Q: The target is a bacterial BppU N-terminal domain-containing protein.

Its sequence is: MLKFTIKRGDTSPALRFALLPDSVSLAGAAVRFQMRARGGDTLIDRPADIQNLFEPAVVAHLWAQGDTETTGRYEAEFRVTYLDGSTETFPNLGFIEVFVTEDVPGLSG

The starting nanobody is: QLQLVESGGGLVQAGGSMRLSCAASRNIDNYSMGWHRQAPGKQRELVAKIIIIRPYYADSVKGRFTISRDNTKNTVYLQMNSLKVEDTAVYYCAAENYFRVERYWGQGTQVTVSS

Modelled complex:
Amino acid sequence: MLKFTIKRGDTSPALRFALLPDSVSLAGAAVRFQMRARGGDTLIDRPADIQNLFEPAVVAHLWAQGDTETTGRYEAEFRVTYLDGSTETFPNLGFIEVFVTEDVPGLSG
Amino acid sequence: QLQLVESGGGLVQAGGSMRLSCAASRNIDNYSMGWHRQAPGKQRELVAKIIIIRPYYADSVKGRFTISRDNTKNTVYLQMNSLKVEDTAVYYCAAENYFRVERYWGQGTQVTVSS
Repeated sequence: MLKFTIKRGDTSPALRFALLPDSVSLAGAAVRFQMRARGGDTLIDRPADIQNLFEPAVVAHLWAQGDTETTGRYEAEFRVTYLDGSTETFPNLGFIEVFVTEDVPGLSG
Repeated sequence: QLQLVESGGGLVQAGGSMRLSCAASRNIDNYSMGWHRQAPGKQRELVAKIIIIRPYYADSVKGRFTISRDNTKNTVYLQMNSLKVEDTAVYYCAAENYFRVERYWGQGTQVTVSS
């Protein structure tokens, strides 16, 4: 299971993800990032940033303010719509587990 | 920093079998793991890669080689059967982090297939 961790309230690091195998090409494609609470509703459904078109294709979700506000366990995927209209979801098996973890309590002091 | 150490190489007769192992210094859950090889005077080429649990193979080794991984042991394997002289090469373990798009290489292990 693929695991990504970010502290509550952080907007860095971005969730960068390689779309494998190396034969994947995003030329003319659209990519969406989708994230939901485990067993719950979709919380984020936005265009992903395309950082590299191929060898390997690389995408990212750039966390906006509020995206990491609630601690918990989330499931995320990148959905590609290719130029010919076909779709593919990455990872092809399972999902990215996203853990939004509690920060060190020091901001109130 | 991920360190990869290959083992299991050596001399084998054509038609024989050999198993390579690659031990990683850290947890490999977030890595695509693979094997590449470089024969003398040739460029390094992909042999096999495992993406999560799905294996991918170069055409020249399909049906003869099997890649597998044991994440609890931070180890990836290459079972090589029906070896041919043209399989002679230095075999390198490679790891690629899905999230940081970083690639790491082992030092390589020699496989020599004699006729």

A: The structures and binding effects that follow are all model predictions, so experiments might show something different.

Q: Numbering each chain sequentially, what happens with leucines in place of the binder's Tyr98 and Phe99, in CDR3?

A: The pair is predicted to be severely damaging. Tyr98 lies against target Leu2, Phe17 and Leu20, with a backbone hydrogen bond to Ala18, while Phe99 nestles among target Leu2, Lys3, Phe4, Leu15, Phe17 and Ile96. The variant cannot be placed reliably, perhaps because leucines fill this largely hydrophobic surface poorly. The start remains the working design.

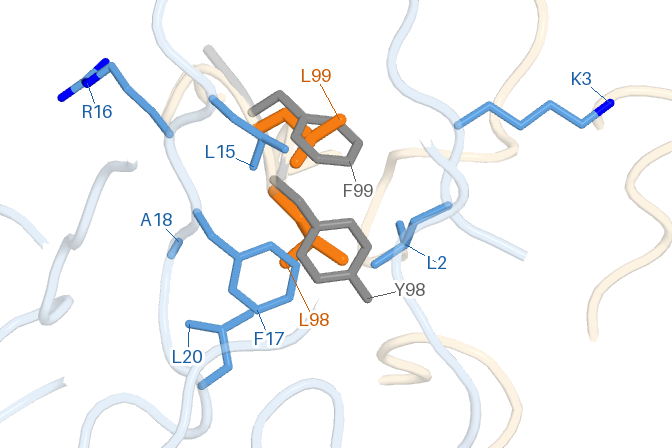
Leucines in place of Tyr98 and Phe99, with old side chains gray, new ones orange and target residues, including Leu2, Phe17 and Leu20, blue. The close-ups each come from a single predicted structure, whose polar contacts are dashed; the text follows the consensus of the predictions, so the two can differ.

Q: What about tyrosine in place of Asp29, in CDR1?

A: It is predicted to be tolerated, without benefit, and is not kept. Either side chain only grazes target Met1 and Leu2.

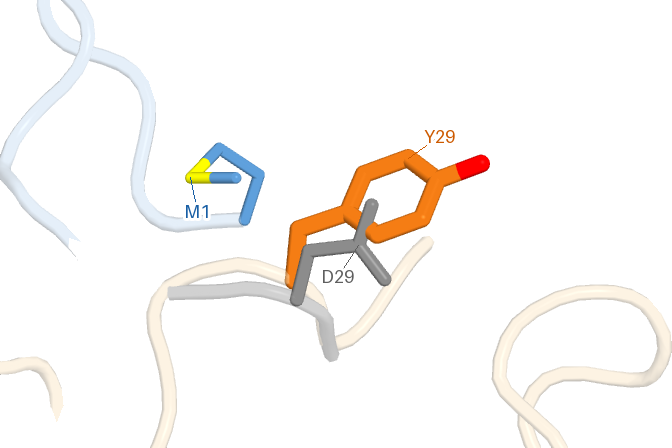
Tyrosine in place of Asp29, with target Met1.

Q: And arginine in place of Ser32 in CDR1, with methionine in place of Ile53 in CDR2?

A: Together they are predicted to be highly damaging. Ser32 sits at the fringe of target Leu20, and Ile53 rests on target Leu93, but the variant has no convincing bound arrangement. A bulky, charged arginine may crowd the interface, though either mutation could be responsible.

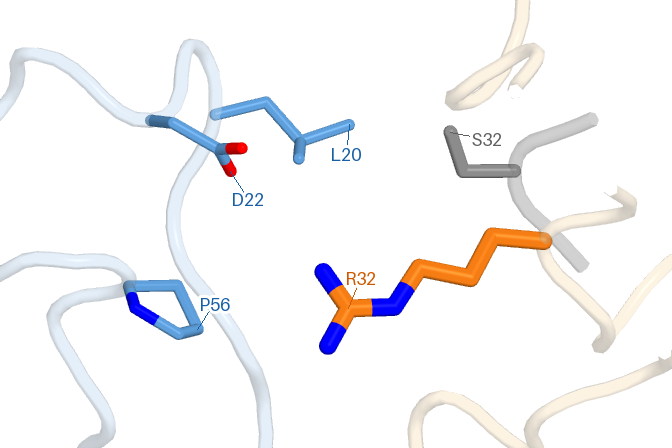
Arginine in place of Ser32, with target Leu20, Asp22 and Pro56.

Q: How about alanine in place of Ser32, with leucine in place of CDR2's Ile52?

A: This variant is predicted to be advantageous and becomes the working design. Ile52 only skims target Leu2, Pro91 and Leu93, whereas leucine settles against Leu2. Alanine, like serine, hardly reaches target Leu20. Leucine's different branching may improve the fit, but the mutations' effects cannot be separated.

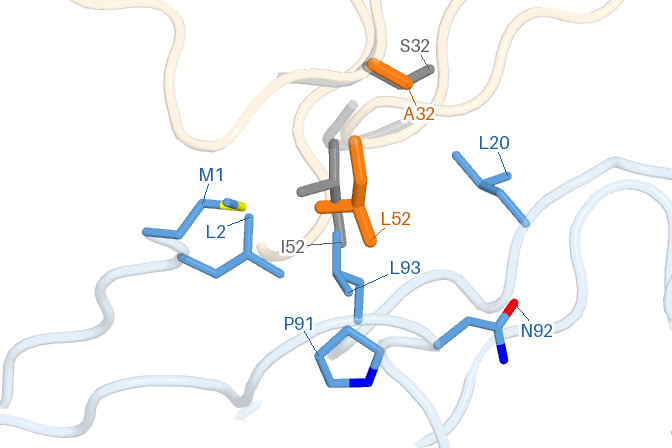
Alanine in place of Ser32 and leucine in place of Ile52, with target residues including Leu2, Leu20 and Leu93.

Q: What does valine in place of Ile53 do?

A: The predicted effect is neutral, so isoleucine stays. Valine is shorter but still reaches target Leu93.

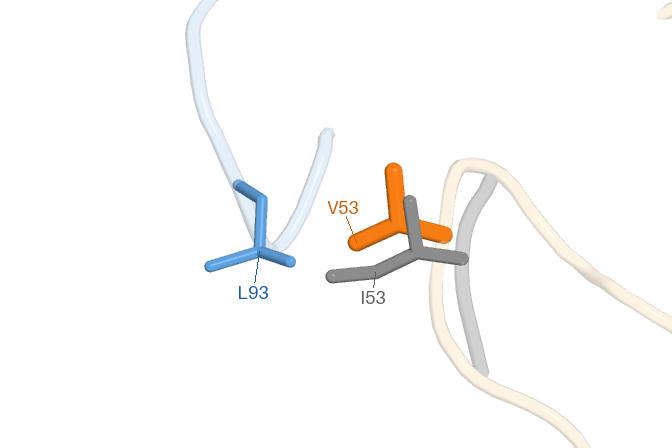
Valine in place of Ile53, with target Leu93.

Q: And asparagine in place of Lys49, in CDR2?

A: It is predicted to be tolerated, with no gain to carry forward. Lysine's marginal contact with target Asp22 disappears, while binder Val101 picks up target Arg16. The lysine's positive charge seems to contribute little.

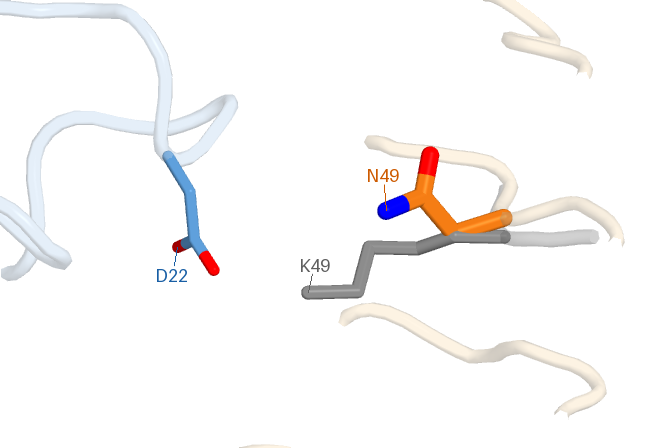
Asparagine in place of Lys49, with target Asp22.

Q: What about threonine in place of Lys49?

A: The prediction is again neutral, and lysine stays. Threonine has no lasting target contact. Binder Arg103 forms a salt bridge with target Asp22, without evident net benefit.

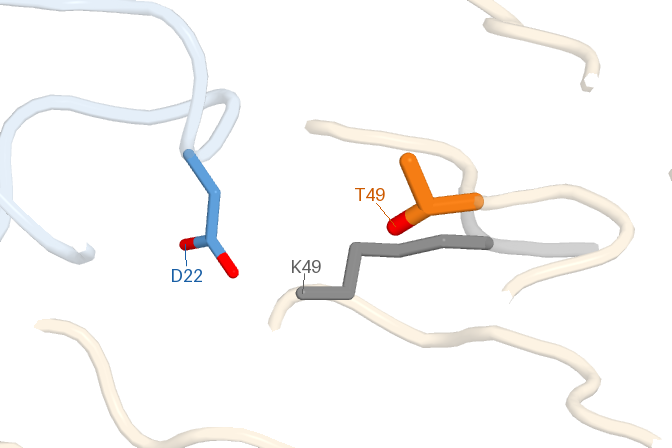
Threonine in place of Lys49, with target Asp22.

Q: How does tyrosine in place of Ile51, in CDR2, fare?

A: It is predicted to be damaging. Both residues lie against target Leu20 and Pro21. Elsewhere, binder Tyr98 gains a backbone hydrogen bond to target Arg16, but binder Val101 loses target Val58. The larger ring may shift how the binder sits.

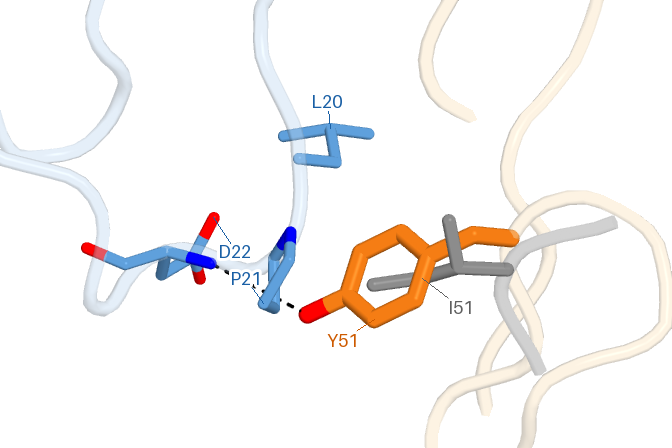
Tyrosine in place of Ile51, with target Leu20, Pro21 and Asp22.

Q: And serine in place of Arg100, in CDR3?

A: This is predicted to be advantageous and joins the working design. Both residues only brush target Arg16, so the contacts do not explain the gain. Removing a positive charge near that arginine may ease repulsion.

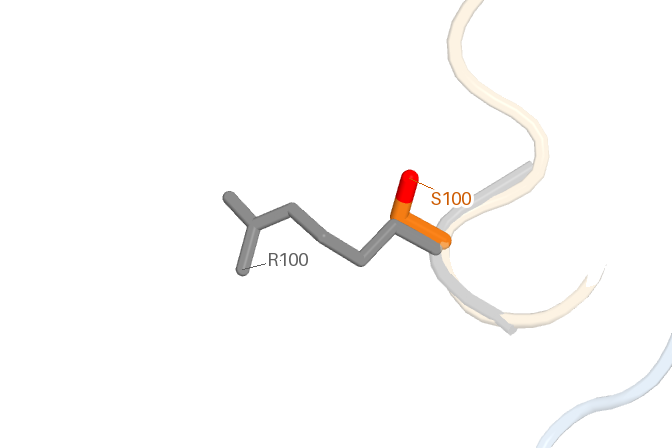
Serine in place of Arg100, with no target residue close enough to be drawn.

Q: What about phenylalanine in place of Glu96, also in CDR3?

A: It is predicted to be strongly advantageous and is carried forward. Glutamate holds a negative charge near the similarly charged target Asp22. Phenylalanine instead fits against target Ala18, Leu20 and Pro56, and binder Val101 gains contact with target Arg16. The mutation probably both relieves repulsion and covers a nonpolar patch.

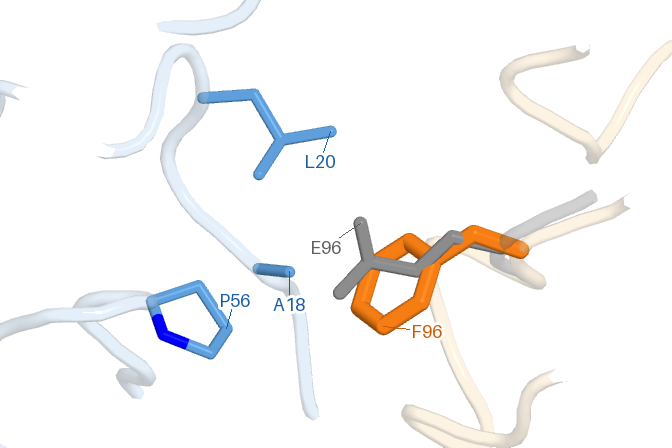
Phenylalanine in place of Glu96, with target Ala18, Leu20 and Pro56.

Q: What follows from alanine in place of Val101, in the same loop?

A: The predicted effect is damaging. Valine leans on target Arg16 and Val58, which alanine scarcely reaches. A lone methyl group appears too small here.

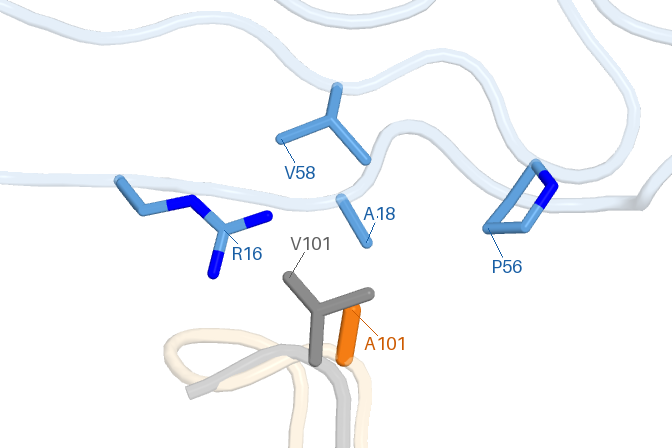
Alanine in place of Val101, with target Arg16, Ala18, Pro56 and Val58.

Q: And aspartate in place of CDR1's Asn30, with glutamine in place of Lys49?

A: The combination is predicted to be damaging. Asn30 hydrogen-bonds to the backbone of target Lys3, whereas aspartate only grazes Met1, Leu2 and Lys3. Position 49 trades a faint contact with target Asp22 for one with Leu20. Aspartate lacks asparagine's amide donor, and other replacements of Lys49 are tolerated, so the lost bond is the likelier cause, though it is not isolated.

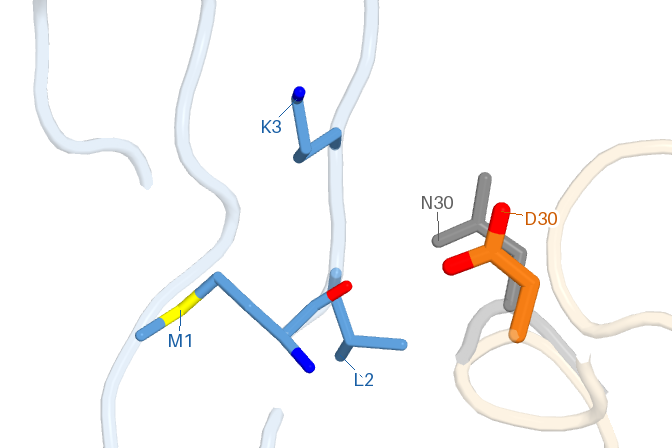
Aspartate in place of Asn30, with target Met1, Leu2 and Lys3.

Q: How about tryptophan in place of Tyr98?

A: It is predicted to be damaging. Tryptophan keeps the contacts with target Leu2, Phe17 and Leu20 and the backbone bond to Ala18, which leaves the loss unexplained.

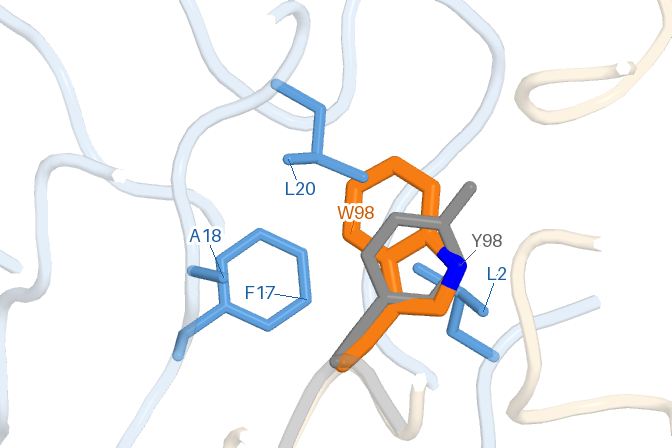
Tryptophan in place of Tyr98, with target Leu2, Phe17, Ala18 and Leu20.

Q: What if valine in place of Ile51 accompanies tryptophan in place of Tyr98?

A: That variant is predicted to be severely damaging. Tryptophan again preserves tyrosine's contacts, but valine holds target Leu20 without Pro21, and binder Val101 loses target Arg16. Since tryptophan alone costs less, shortening Ile51 seems to add harm, at least in this pairing.

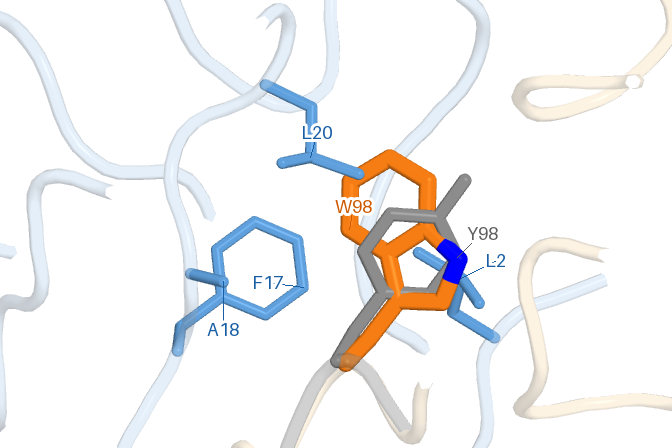
Tryptophan in place of Tyr98 in the paired variant, with target Leu2, Phe17, Ala18 and Leu20.

Q: And isoleucine in place of Tyr98?

A: A damaging effect is predicted. Isoleucine retains the backbone bond and sits against target Phe17, Ala18 and Leu20, but loses Leu2. With tryptophan also disfavored, the site may prefer tyrosine's particular size and shape.

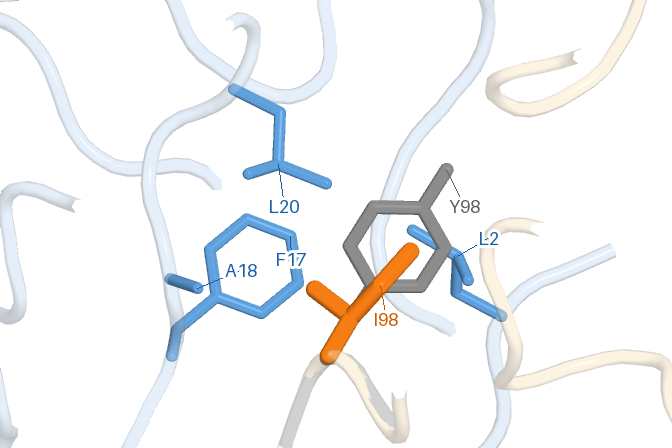
Isoleucine in place of Tyr98, with target Leu2, Phe17, Ala18 and Leu20.

Q: What does valine in place of Phe99 do?

A: It is predicted to be highly damaging. Of the target residues surrounding the ring, valine keeps only Phe4. Binder Asn30 gains contact with target Leu2 and Lys3, but that apparently cannot offset an underfilled hydrophobic pocket.

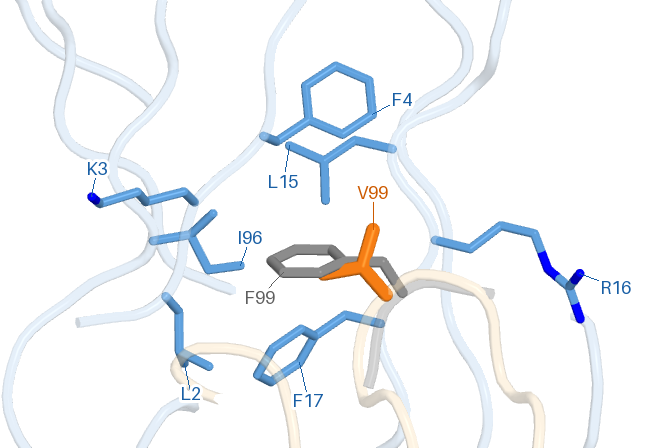
Valine in place of Phe99, with target residues including Phe4, Leu15, Phe17 and Ile96.

Q: What about phenylalanine in place of Tyr98, with glutamate in place of Phe99?

A: This pair is predicted to be very damaging. The original rings both engage target Leu2 and Phe17, while the variant has no dependable placement. Burying a charge at position 99 is the likely problem, and the effect of removing tyrosine's hydroxyl remains unknown.

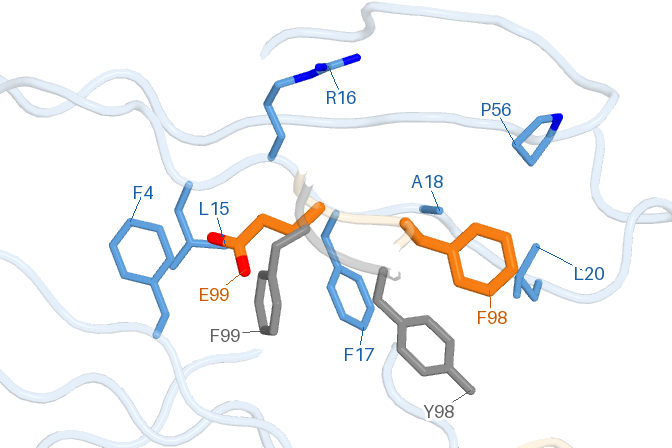
Phenylalanine in place of Tyr98 and glutamate in place of Phe99, laid onto the working design's pose, with target residues including Phe4, Phe17 and Leu20.

Q: And glutamine in place of Ile53?

A: It is predicted to be tolerated, without improvement, so isoleucine stays. Glutamine still rests on target Leu93, suggesting that this contact accepts a polar side chain too.

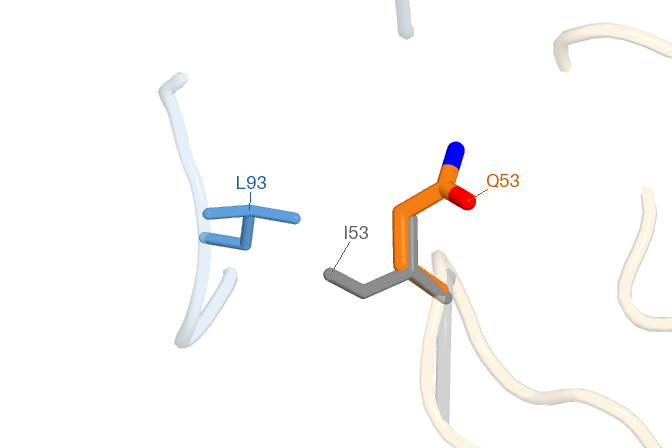
Glutamine in place of Ile53, with target Leu93.

Q: Which design ranks highest overall?

A: The working design, with alanine in place of Ser32, leucine in place of Ile52, phenylalanine in place of Glu96 and serine in place of Arg100. It is predicted to be far better than the start, with a confidently modelled interface.

Its sequence is: QLQLVESGGGLVQAGGSMRLSCAASRNIDNYAMGWHRQAPGKQRELVAKIILIRPYYADSVKGRFTISRDNTKNTVYLQMNSLKVEDTAVYYCAAFNYFSVERYWGQGTQVTVSS

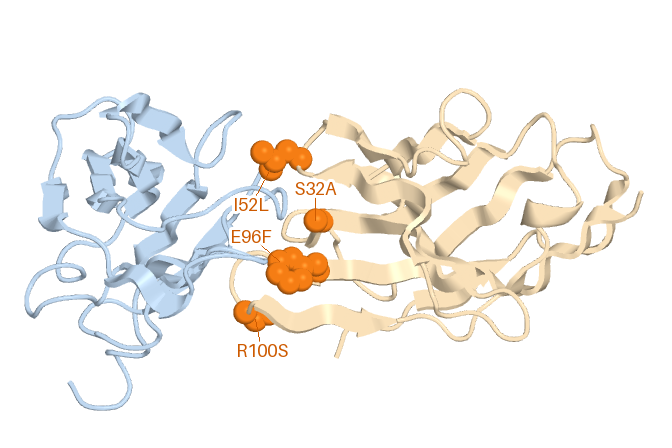
The final complex, with the target pale blue, the binder pale orange and side chains that differ from the start as orange spheres.

Q: What does this target want from a binder?

A: The predictions favor an aromatic CDR3 covering the target's hydrophobic strands and neighboring loops. Binder Phe99 fills the pocket around target Phe4, Leu15 and Phe17, Tyr98 spans target Leu2, Phe17 and Leu20 while bonding to Ala18's backbone, and Phe96 covers target Ala18, Leu20 and Pro56.

Around that core, they favor medium-sized aliphatic side chains on the binder (Ile51, Val101 and, paired with Ala32, Leu52), a hydrogen-bonding Asn30 and a small, neutral Ser100. Positions 29, 49 and 53 appear more permissive.

They argue against shrinking binder Phe99 or Val101, putting tryptophan or isoleucine at 98, or putting tyrosine at 51. They also suggest keeping negative charge away from target Asp22 and positive charge away from target Arg16.